# Reshaping a minibinder against a LuxR-type regulator

The surface our binder covers is a patch of helices and loops, rich in arginine, serine and threonine, on a LuxR C-terminal-related transcriptional regulator from Streptomyces. All structures and outcomes here come from computation, and no affinity has been measured.

The target: MTSQAPSAVAPLTPVQRPIAQHVVEGWSNTKIAKECWVSPSTVTTHLRRIRVRLHGEKRCSRAVLAHTLLRYRLVDPPPLPPKLEPFTPSRGTLLLLRALAEHSLAADIAEAAQIAPTSVGTRTRKLMRTMQATDPAHLIGIAHALGFLRPGPPAQPAAAVPSDPGTTIRTNLPNTLAPRRRTS

The starting minibinder, 69 residues long: EFNPEEIEFDDEQTPELIVDEFMDELEIHGISELDEKFIKELVEKVKESNLSLKELGSYLYKLYKEKYR

Structure prediction before any mutation:
């Protein structure tokens, strides 16, 4: 199963890494294509391949993709917006950030964040304004850079090979794949 | 502000990739709705269409707006 972080995630290819890096920086696919000197189809093809490798054939949201990329250290956190002042996030903010990072469907986000499903969009846009994110993947990137998305139980230092996964260190807080997820 | 006419598609994209790119653009603009059945419906609509690449973004956005009041 995927209950461990130890080693299993290979680095992105040299073409994929800058594409994925720009996702967490809040770039559109068009801007990524121009910057990387590739076609739009090349960008979407690589992002689909990355999604399939990390999450399987079911499409994950761009925010969930960003979270997984950062959690496995496949990309670096984005630079913080220069005008962003330090702040202490409320519990509600932390719940919403975690929900966006771990769930792609609005109903699942709402349940995890303990808000009405009809409020997910409005609350997310408000949080993006507060954190000066250009899009939800960038929001997750900034949240990682600020330390608001703590990993699950620490498996080991980044420089060390995970040793003893018998304890399911990989079961991060996100109740990986809640069985209640609606699968179509 | 979201402008579906500014989405750049190319003729090498399959219908699935066209819809993937459209869904990414919605998400970038904070319009986040992932429904596998709807995504498959968009793919089928793209396959059925004879629209130019320039018209696809507006068409897909029209279908999205019709689905989500």
């Amino acid at each position: 199963m995927t209950s461990q972080a130890p080693s299993a995630v290979a680095p992105l290819t040299p073409v994929q890494r800058p594409i994925a890096q720009h996702v967490v920086e809040g770039w559109s696919n068009t801007k990524i294509a121009k910057e990387c000197w590739v076609s739009p189809s090349t960008v979407t093809t690589h992002l689909r391949r990355i999604r399939v490798r990390l999450h399987g054939e079911k499409r994950c949201s761009r925010a969930v993709l960003a979270h997984t990329l950062l959690r496995y250290r496949l990309v670096d956190p984005p630079p913080l917006p220069p005008k962003l002042e330090p702040f202490t996030p409320s519990r509600g903010t932390l719940l919403l950030l975690r929900a966006l990072a771990e769930h792609s469907l609005a109903a699942d986000i709402a349940e995890a964040a303990q808000i009405a499903p009809t409020s997910v969009g409005t609350r997310t846009r408000k949080l993006m304004r507060t954190m000066q994110a250009t899009d939800p993947a960038h929001l997750i990137g900034i949240a990682h850079a600020l330390g608001f998305l703590r990993p699950g139980p620490p498996a080991q230092p980044a420089a060390a090979v995970p040793s003893d996964p018998g304890t399911t260190i990989r079961t991060n807080l996100p109740n990986t794949l809640a069985p209640r997820r609606r699968t179509s | 502000e979201f402008n579906p006419e500014e989405i750049e598609f190319d003729d090498e994209q399959t219908p699935e990739l066209i819809v993937d790119e459209f869904m990414d653009e919605l998400e970038i603009h904070g319009i986040s709705e992932l429904d596998e059945k709807f995504i498959k419906e968009l793919v089928e609509k793209v396959k059925e269409s004879n629209l130019s690449l320039k018209e696809l973004g507006s068409y897909l956005y029209k279908l999205y707006k019709e689905k989500y009041r």

Every substitution is in the binder, and each mutant is compared with the parent sequence, the best design up to that point.

## Glu12Asn, Glu27Val and Glu36Tyr

Glu27, on the binder's first helix, forms a salt bridge with target Arg59, rests against Ser61 and Arg62, and hydrogen-bonds to the Arg62 backbone. Loop residue Glu12 grazes target Ser41, while Glu36, on the second helix, grazes Lys58 and Ser184. Is predicted binding tighter or looser after these substitutions?

Result: Much looser, so the parent sequence stays. No reliable bound structure emerges. Losing the carboxylate at 27 is a plausible cause, but three simultaneous changes leave that open.

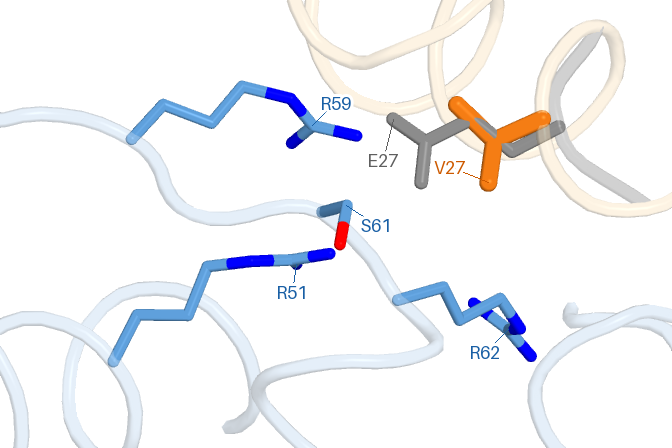
Glu27Val is overlaid on the parent's pose near target Arg51, Arg59, Ser61 and Arg62, with the old side chain gray, the new one orange and target residues blue. These views use one predicted model apiece and draw its polar contacts as dashes; the text goes by what most predictions agree on, which may be fewer bonds.

## Asp10Gly, Leu17Phe and Glu27Gln

Loop residue Asp10 hydrogen-bonds to target Ser41, including its backbone. Leu17, on the first helix, lies against target Thr44, and Glu27 pairs with target Arg59. Is modelled binding worse or better?

Result: Far worse, and the mutant is dropped. The model cannot place it with confidence. Removing two negative charges may be costly on so basic a surface, though the bulkier phenylalanine could also contribute.

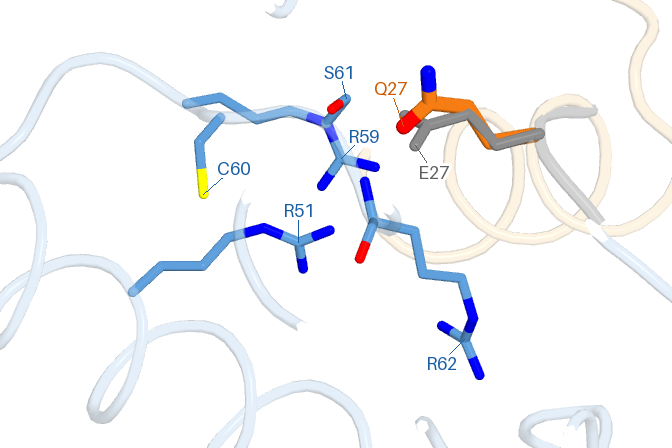
Glu27Gln is overlaid on the parent's pose beside target Arg51, Arg59, Cys60, Ser61 and Arg62.

## Glu27Asp, Ile28Phe and Glu36Gln

Next to Glu27 and its salt bridge, Ile28 touches target Ser28, Arg62 and Asp135. Glu36 makes only glancing contacts. Is predicted binding preserved, improved or reduced?

Result: Improved, and this becomes the parent sequence. Asp27 keeps the old contacts and adds a salt bridge to target Arg51. Phe28 lies against target Trp27, Ser28 and Asp135, while Gln36 meets Lys58 and hydrogen-bonds to the Arg59 backbone. Any of the three could supply the gain.

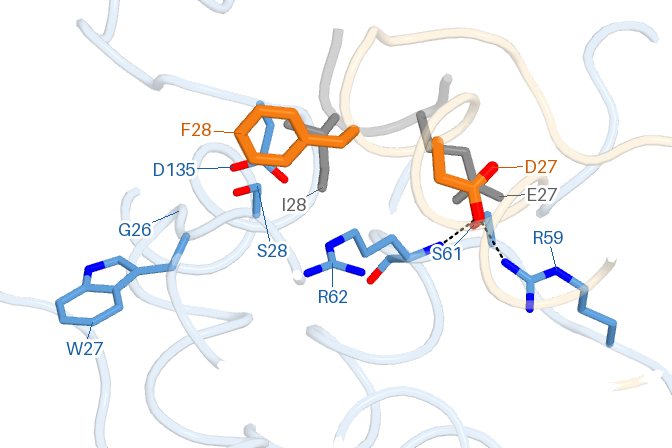
Glu27Asp and Ile28Phe are shown with target Gly26, Trp27, Ser28, Arg59, Ser61, Arg62 and Asp135.

## Glu12Ser

Glu12 only brushes target Ser41. Should we expect tighter or looser binding with a small, neutral side chain here?

Result: Looser in the prediction, so Glu12 stays. Serine makes the same faint contact, but binder Asp10 loses its bond to the Ser41 backbone, and Leu17 moves from target Thr44 to Arg48. The effect may be indirect, through the loop's shape.

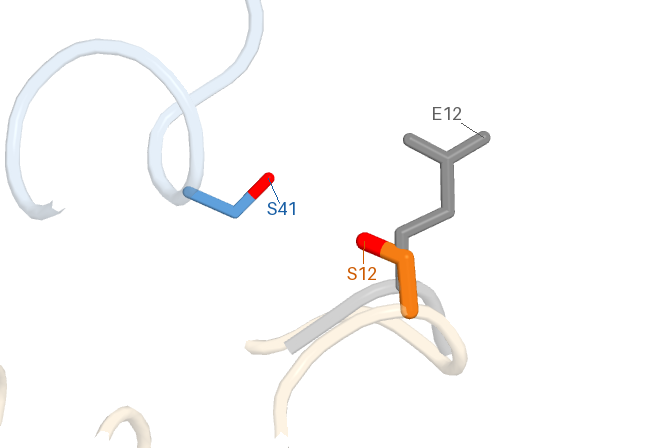
Glu12Ser is shown beside target Ser41.

## Asp10Thr, Asp20Met and Asp24Glu

Asp10 bonds to target Ser41. On the first helix, Asp20 pairs with target Arg48 and Arg59, and Asp24 pairs with Arg51, Arg59 and Arg62 while hydrogen-bonding to Asn29. Does computed binding get worse or better?

Result: Much worse, and none is kept. No dependable complex is predicted. Two carboxylates vanish and another is pushed outward, which probably disrupts the polar network, but we cannot apportion the blame.

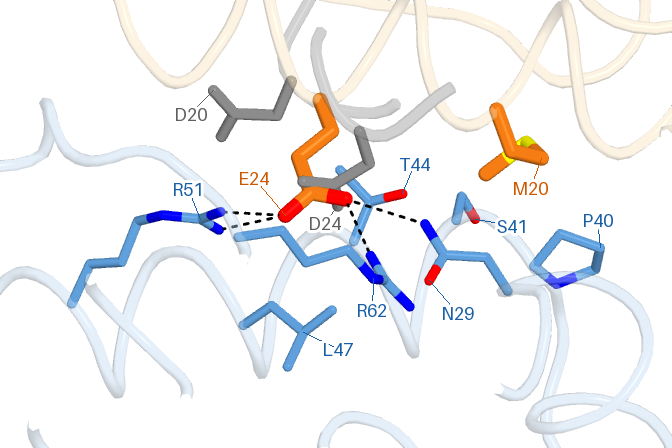
Asp24Glu and Asp20Met are shown with target Asn29, Pro40, Ser41, Thr44, Leu47, Arg51 and Arg62.

## Asp10Val

Now Asp10, with its hydrogen bonds to target Ser41, changes alone. Does valine preserve, improve or reduce predicted binding?

Result: Greatly reduced, with no credible pose, so Asp10 stays. Target Ser41 lies near the start of a helix, where exposed backbone NH groups welcome a carboxylate. Valine's side chain accepts no hydrogen bonds, which likely explains the loss.

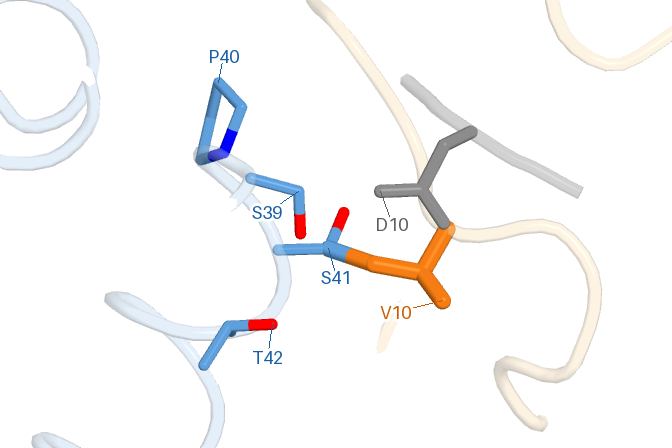
Asp10Val is shown with target Ser39, Pro40, Ser41 and Thr42.

## Glu21Asn

Glu21, on the first helix, just reaches target Pro40 and Thr44. Is modelled binding tighter or looser with a shorter, uncharged residue?

Result: Tighter, and Asn21 joins the parent sequence. It settles against target Thr44, while binder Asp10 and Gln13 gain contact with Pro40. The salt bridges from Asp20 to target Arg48 and from Asp27 to target Arg59 disappear, so a closer fit seems to outweigh them.

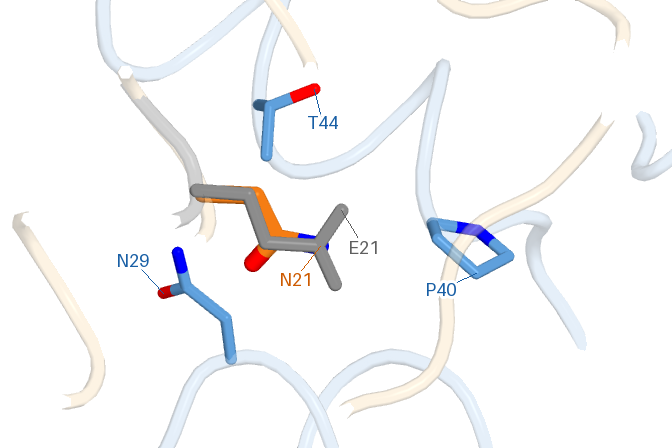
Glu21Asn is shown with target Asn29, Pro40 and Thr44.

## Glu12Ser with Asn21 in place

In this parent sequence, Glu12 still only skims target Ser41. Is serine predicted to make binding worse or better here?

Result: Worse, so Glu12 is retained. Ser12 hydrogen-bonds to target Ser41, and binder Asp20 regains its salt bridge to Arg48. These contacts do not explain the decline, and they show that an extra hydrogen bond need not mean a better design.

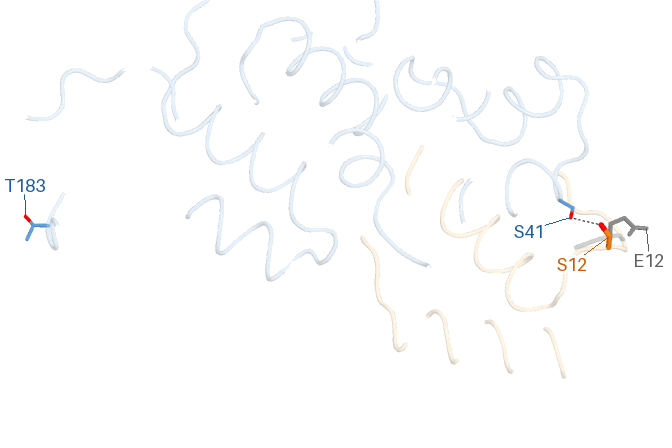
Glu12Ser is shown with target Ser41 and Thr183.

## Asp10Gln

Asp10 now nestles against target Pro40 and Ser41 and bonds to the Ser41 backbone. With glutamine, longer and neutral but still polar, is computed binding preserved, improved or reduced?

Result: Sharply reduced, and the mutant is set aside. Gln10 touches the same residues but misses the backbone bond. Binder Gln13 also loses its bond to target Thr44, and Glu16 its salt bridge to Arg48. Polarity alone appears insufficient without aspartate's length or charge.

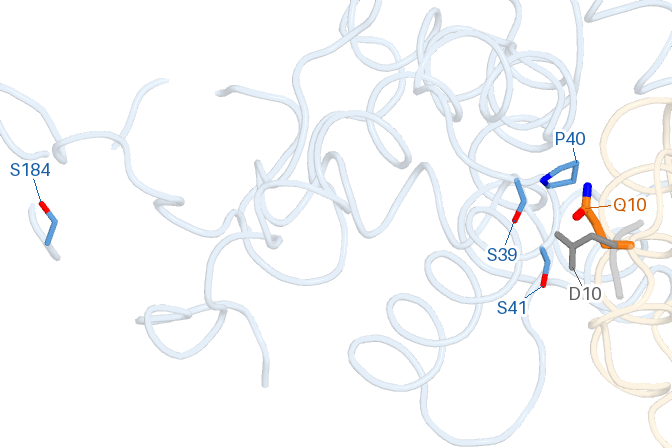
Asp10Gln is shown with target Ser39, Pro40, Ser41 and Ser184.

## Glu6Met, Leu17Tyr and Phe28Leu

Loop residue Glu6 brushes target Thr30, Leu17 contacts Thr44 and Arg48, and Phe28 covers target Gly26, Trp27, Ser28 and Asp135. Is the prediction tighter or looser binding?

Result: Far looser, so the parent sequence stands. The binding mode becomes uncertain. Both mutants with a ring at 17 fare badly, which suggests crowding, although neither tests that change alone.

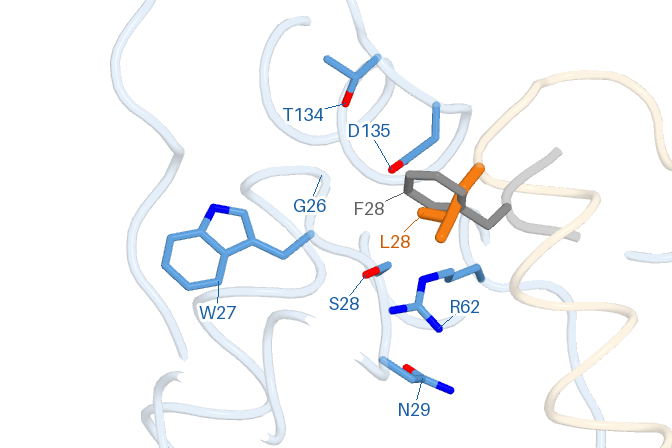
Phe28Leu is shown with target Gly26, Trp27, Ser28, Asn29, Arg62, Thr134 and Asp135.

## Ser32Gly

Ser32 sits in the loop after the binder's first helix and has no lasting contact with the target. Is modelled binding worse or better with glycine?

Result: Better, and Gly32 enters the parent sequence. It makes no lasting contact either, but binder Gln36 gains a hydrogen bond to target Arg59. Glycine permits unusual backbone angles and may help the loop position the second helix.

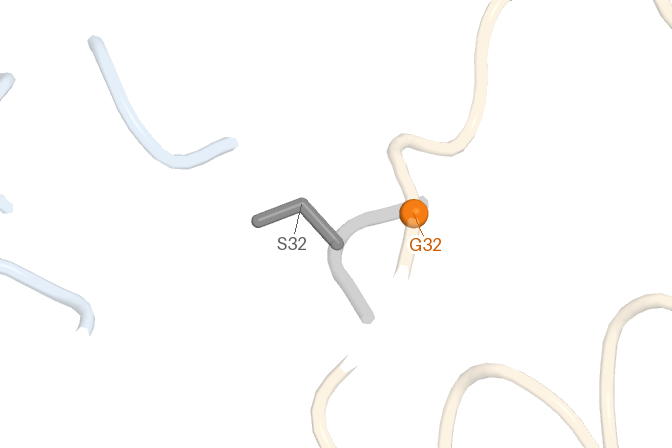
Ser32Gly is shown with the old binder overlaid on the new pose and no target residue near enough to draw.

## Glu25Tyr

Glu25, on the first helix, hydrogen-bonds to both the side chain and the backbone of target Thr30. Does tyrosine leave predicted binding preserved, improved or reduced?

Result: Reduced, so Glu25 remains. Tyr25 finds no steady partner, and binder Glu8 loses its packing against target Lys34. The ring probably cannot put an acceptor where the carboxylate meets Thr30.

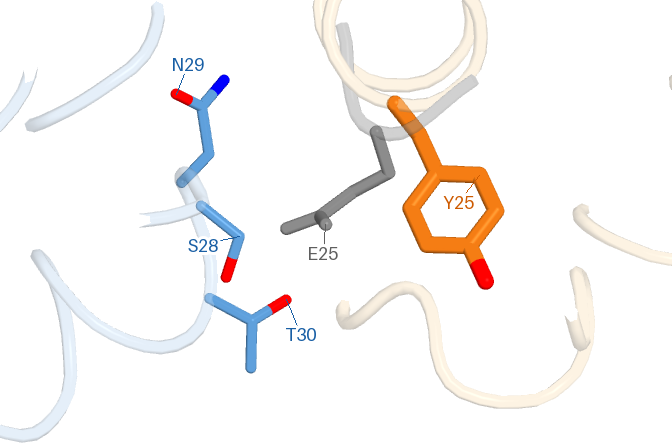
Glu25Tyr is shown with target Ser28, Asn29 and Thr30.

## Asn21Asp

Asn21 hydrogen-bonds to target Asn29 and leans on Thr44. Aspartate has nearly the same shape but carries a charge. Is computed binding tighter or looser?

Result: Looser, and Asn21 is kept. Asp21 holds the same contacts, yet binder Glu8 and Glu25 lose backbone-involving bonds with target Thr30. Since both acids trail asparagine, this spot seems to prefer a neutral amide, perhaps because binder carboxylates already surround it.

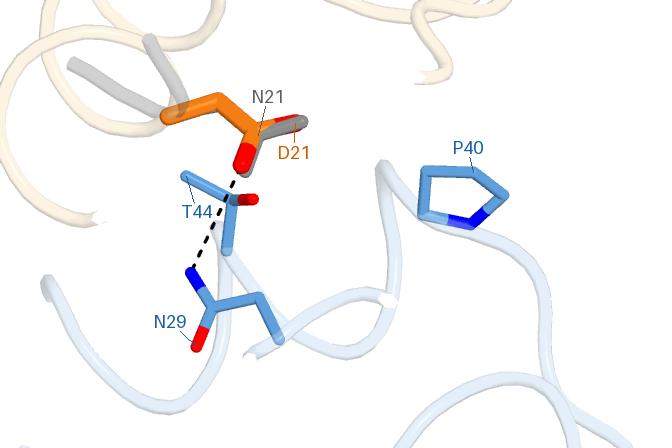
Asn21Asp is shown with target Asn29, Pro40 and Thr44.

## Glu12Lys, Asp27Glu and Phe28Ser

Glu12 grazes target Ser39 and Ser41, Asp27 meets Ser61 and Arg62, and Phe28 spreads across target Gly26, Trp27, Ser28 and Asp135. Do we expect worse or better binding?

Result: Neither; the prediction is about unchanged, and the parent sequence stays. Lys12 remains peripheral, and Glu27 keeps the contacts of Asp27. The binder's new Ser28 touches target Ser28 and hydrogen-bonds to Arg62, possibly offsetting the lost ring. In this combination, phenylalanine is dispensable.

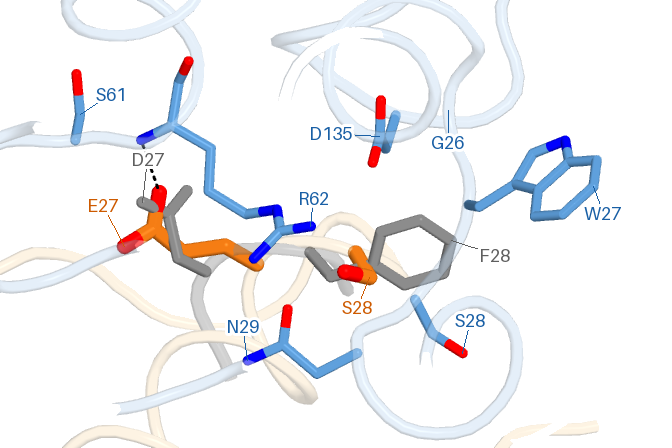
Phe28Ser and Asp27Glu are shown with target Gly26, Trp27, Ser28, Asn29, Ser61, Arg62 and Asp135.

## Asp10Asn, Gln13Leu and Asp20Trp

Asp10 bonds to the backbone of target Ser41, loop residue Gln13 bonds to Thr44 and the Pro40 backbone, and Asp20 pairs with Arg59. Is modelled binding preserved, improved or reduced?

Result: Heavily reduced, and the mutant is discarded. The binder shifts, Asn10 and Leu13 lose their predecessors' hydrogen bonds, and Glu8 leaves target Thr30. Trp20 lies against target Arg48, Arg51 and Arg59, but that packing apparently cannot make up for the combined polar losses.

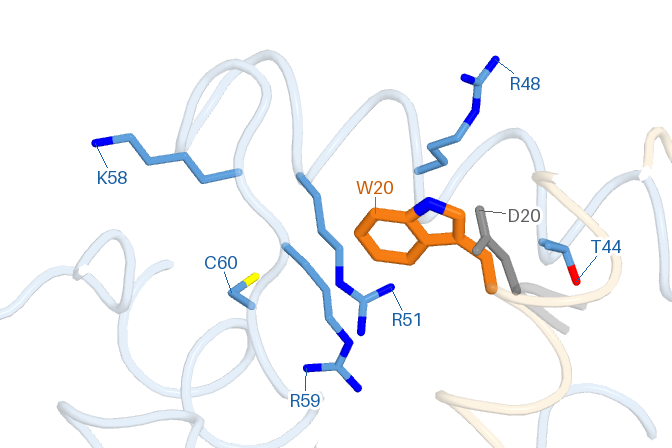
Asp20Trp is shown with target Thr44, Arg48, Arg51, Lys58, Arg59 and Cys60.

## What this target wants

The best design carries Glu21Asn, Glu27Asp, Ile28Phe, Ser32Gly and Glu36Gln. It is predicted to bind far better than the start, with a confidently modelled interface.

Its sequence: EFNPEEIEFDDEQTPELIVDNFMDELDFHGIGELDQKFIKELVEKVKESNLSLKELGSYLYKLYKEKYR

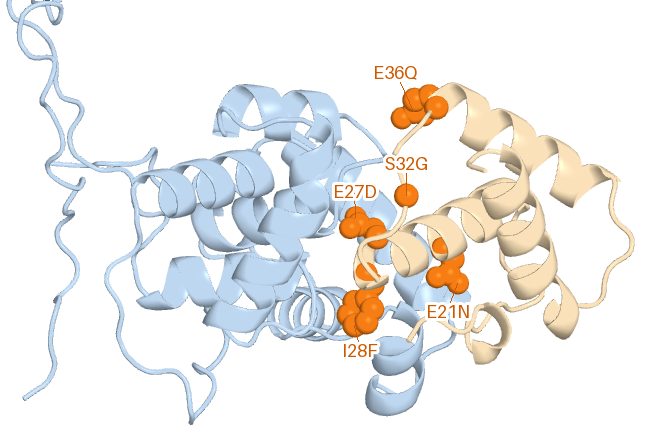
The final complex has the target in pale blue, the binder in pale orange and the side chains that differ from the start as orange spheres.

The predictions favor a binder whose carboxylates meet the target's arginines and backbone. The clearest requirement is Asp10 against target Ser41, since every mutant that replaces it fares far worse. Glu25 suits target Thr30, while position 21 prefers neutral asparagine between target Asn29 and Thr44. Gly32 helps from outside the interface.

Other positions rest on contacts or combined substitutions. Glu8, Glu16, Asp20 and Asp24 pair with the target's lysines and arginines, and Gln13 and Gln36 supply hydrogen bonds. Position 27 accepts either acid beside target Arg62, and position 28 accommodates phenylalanine or, in one combination, serine.

The predictions argue against serine at 12, an acid at 21 and tyrosine at 25. More tentatively, they discourage rings at 17, hydrophobic residues at 20 and neutral ones at 27.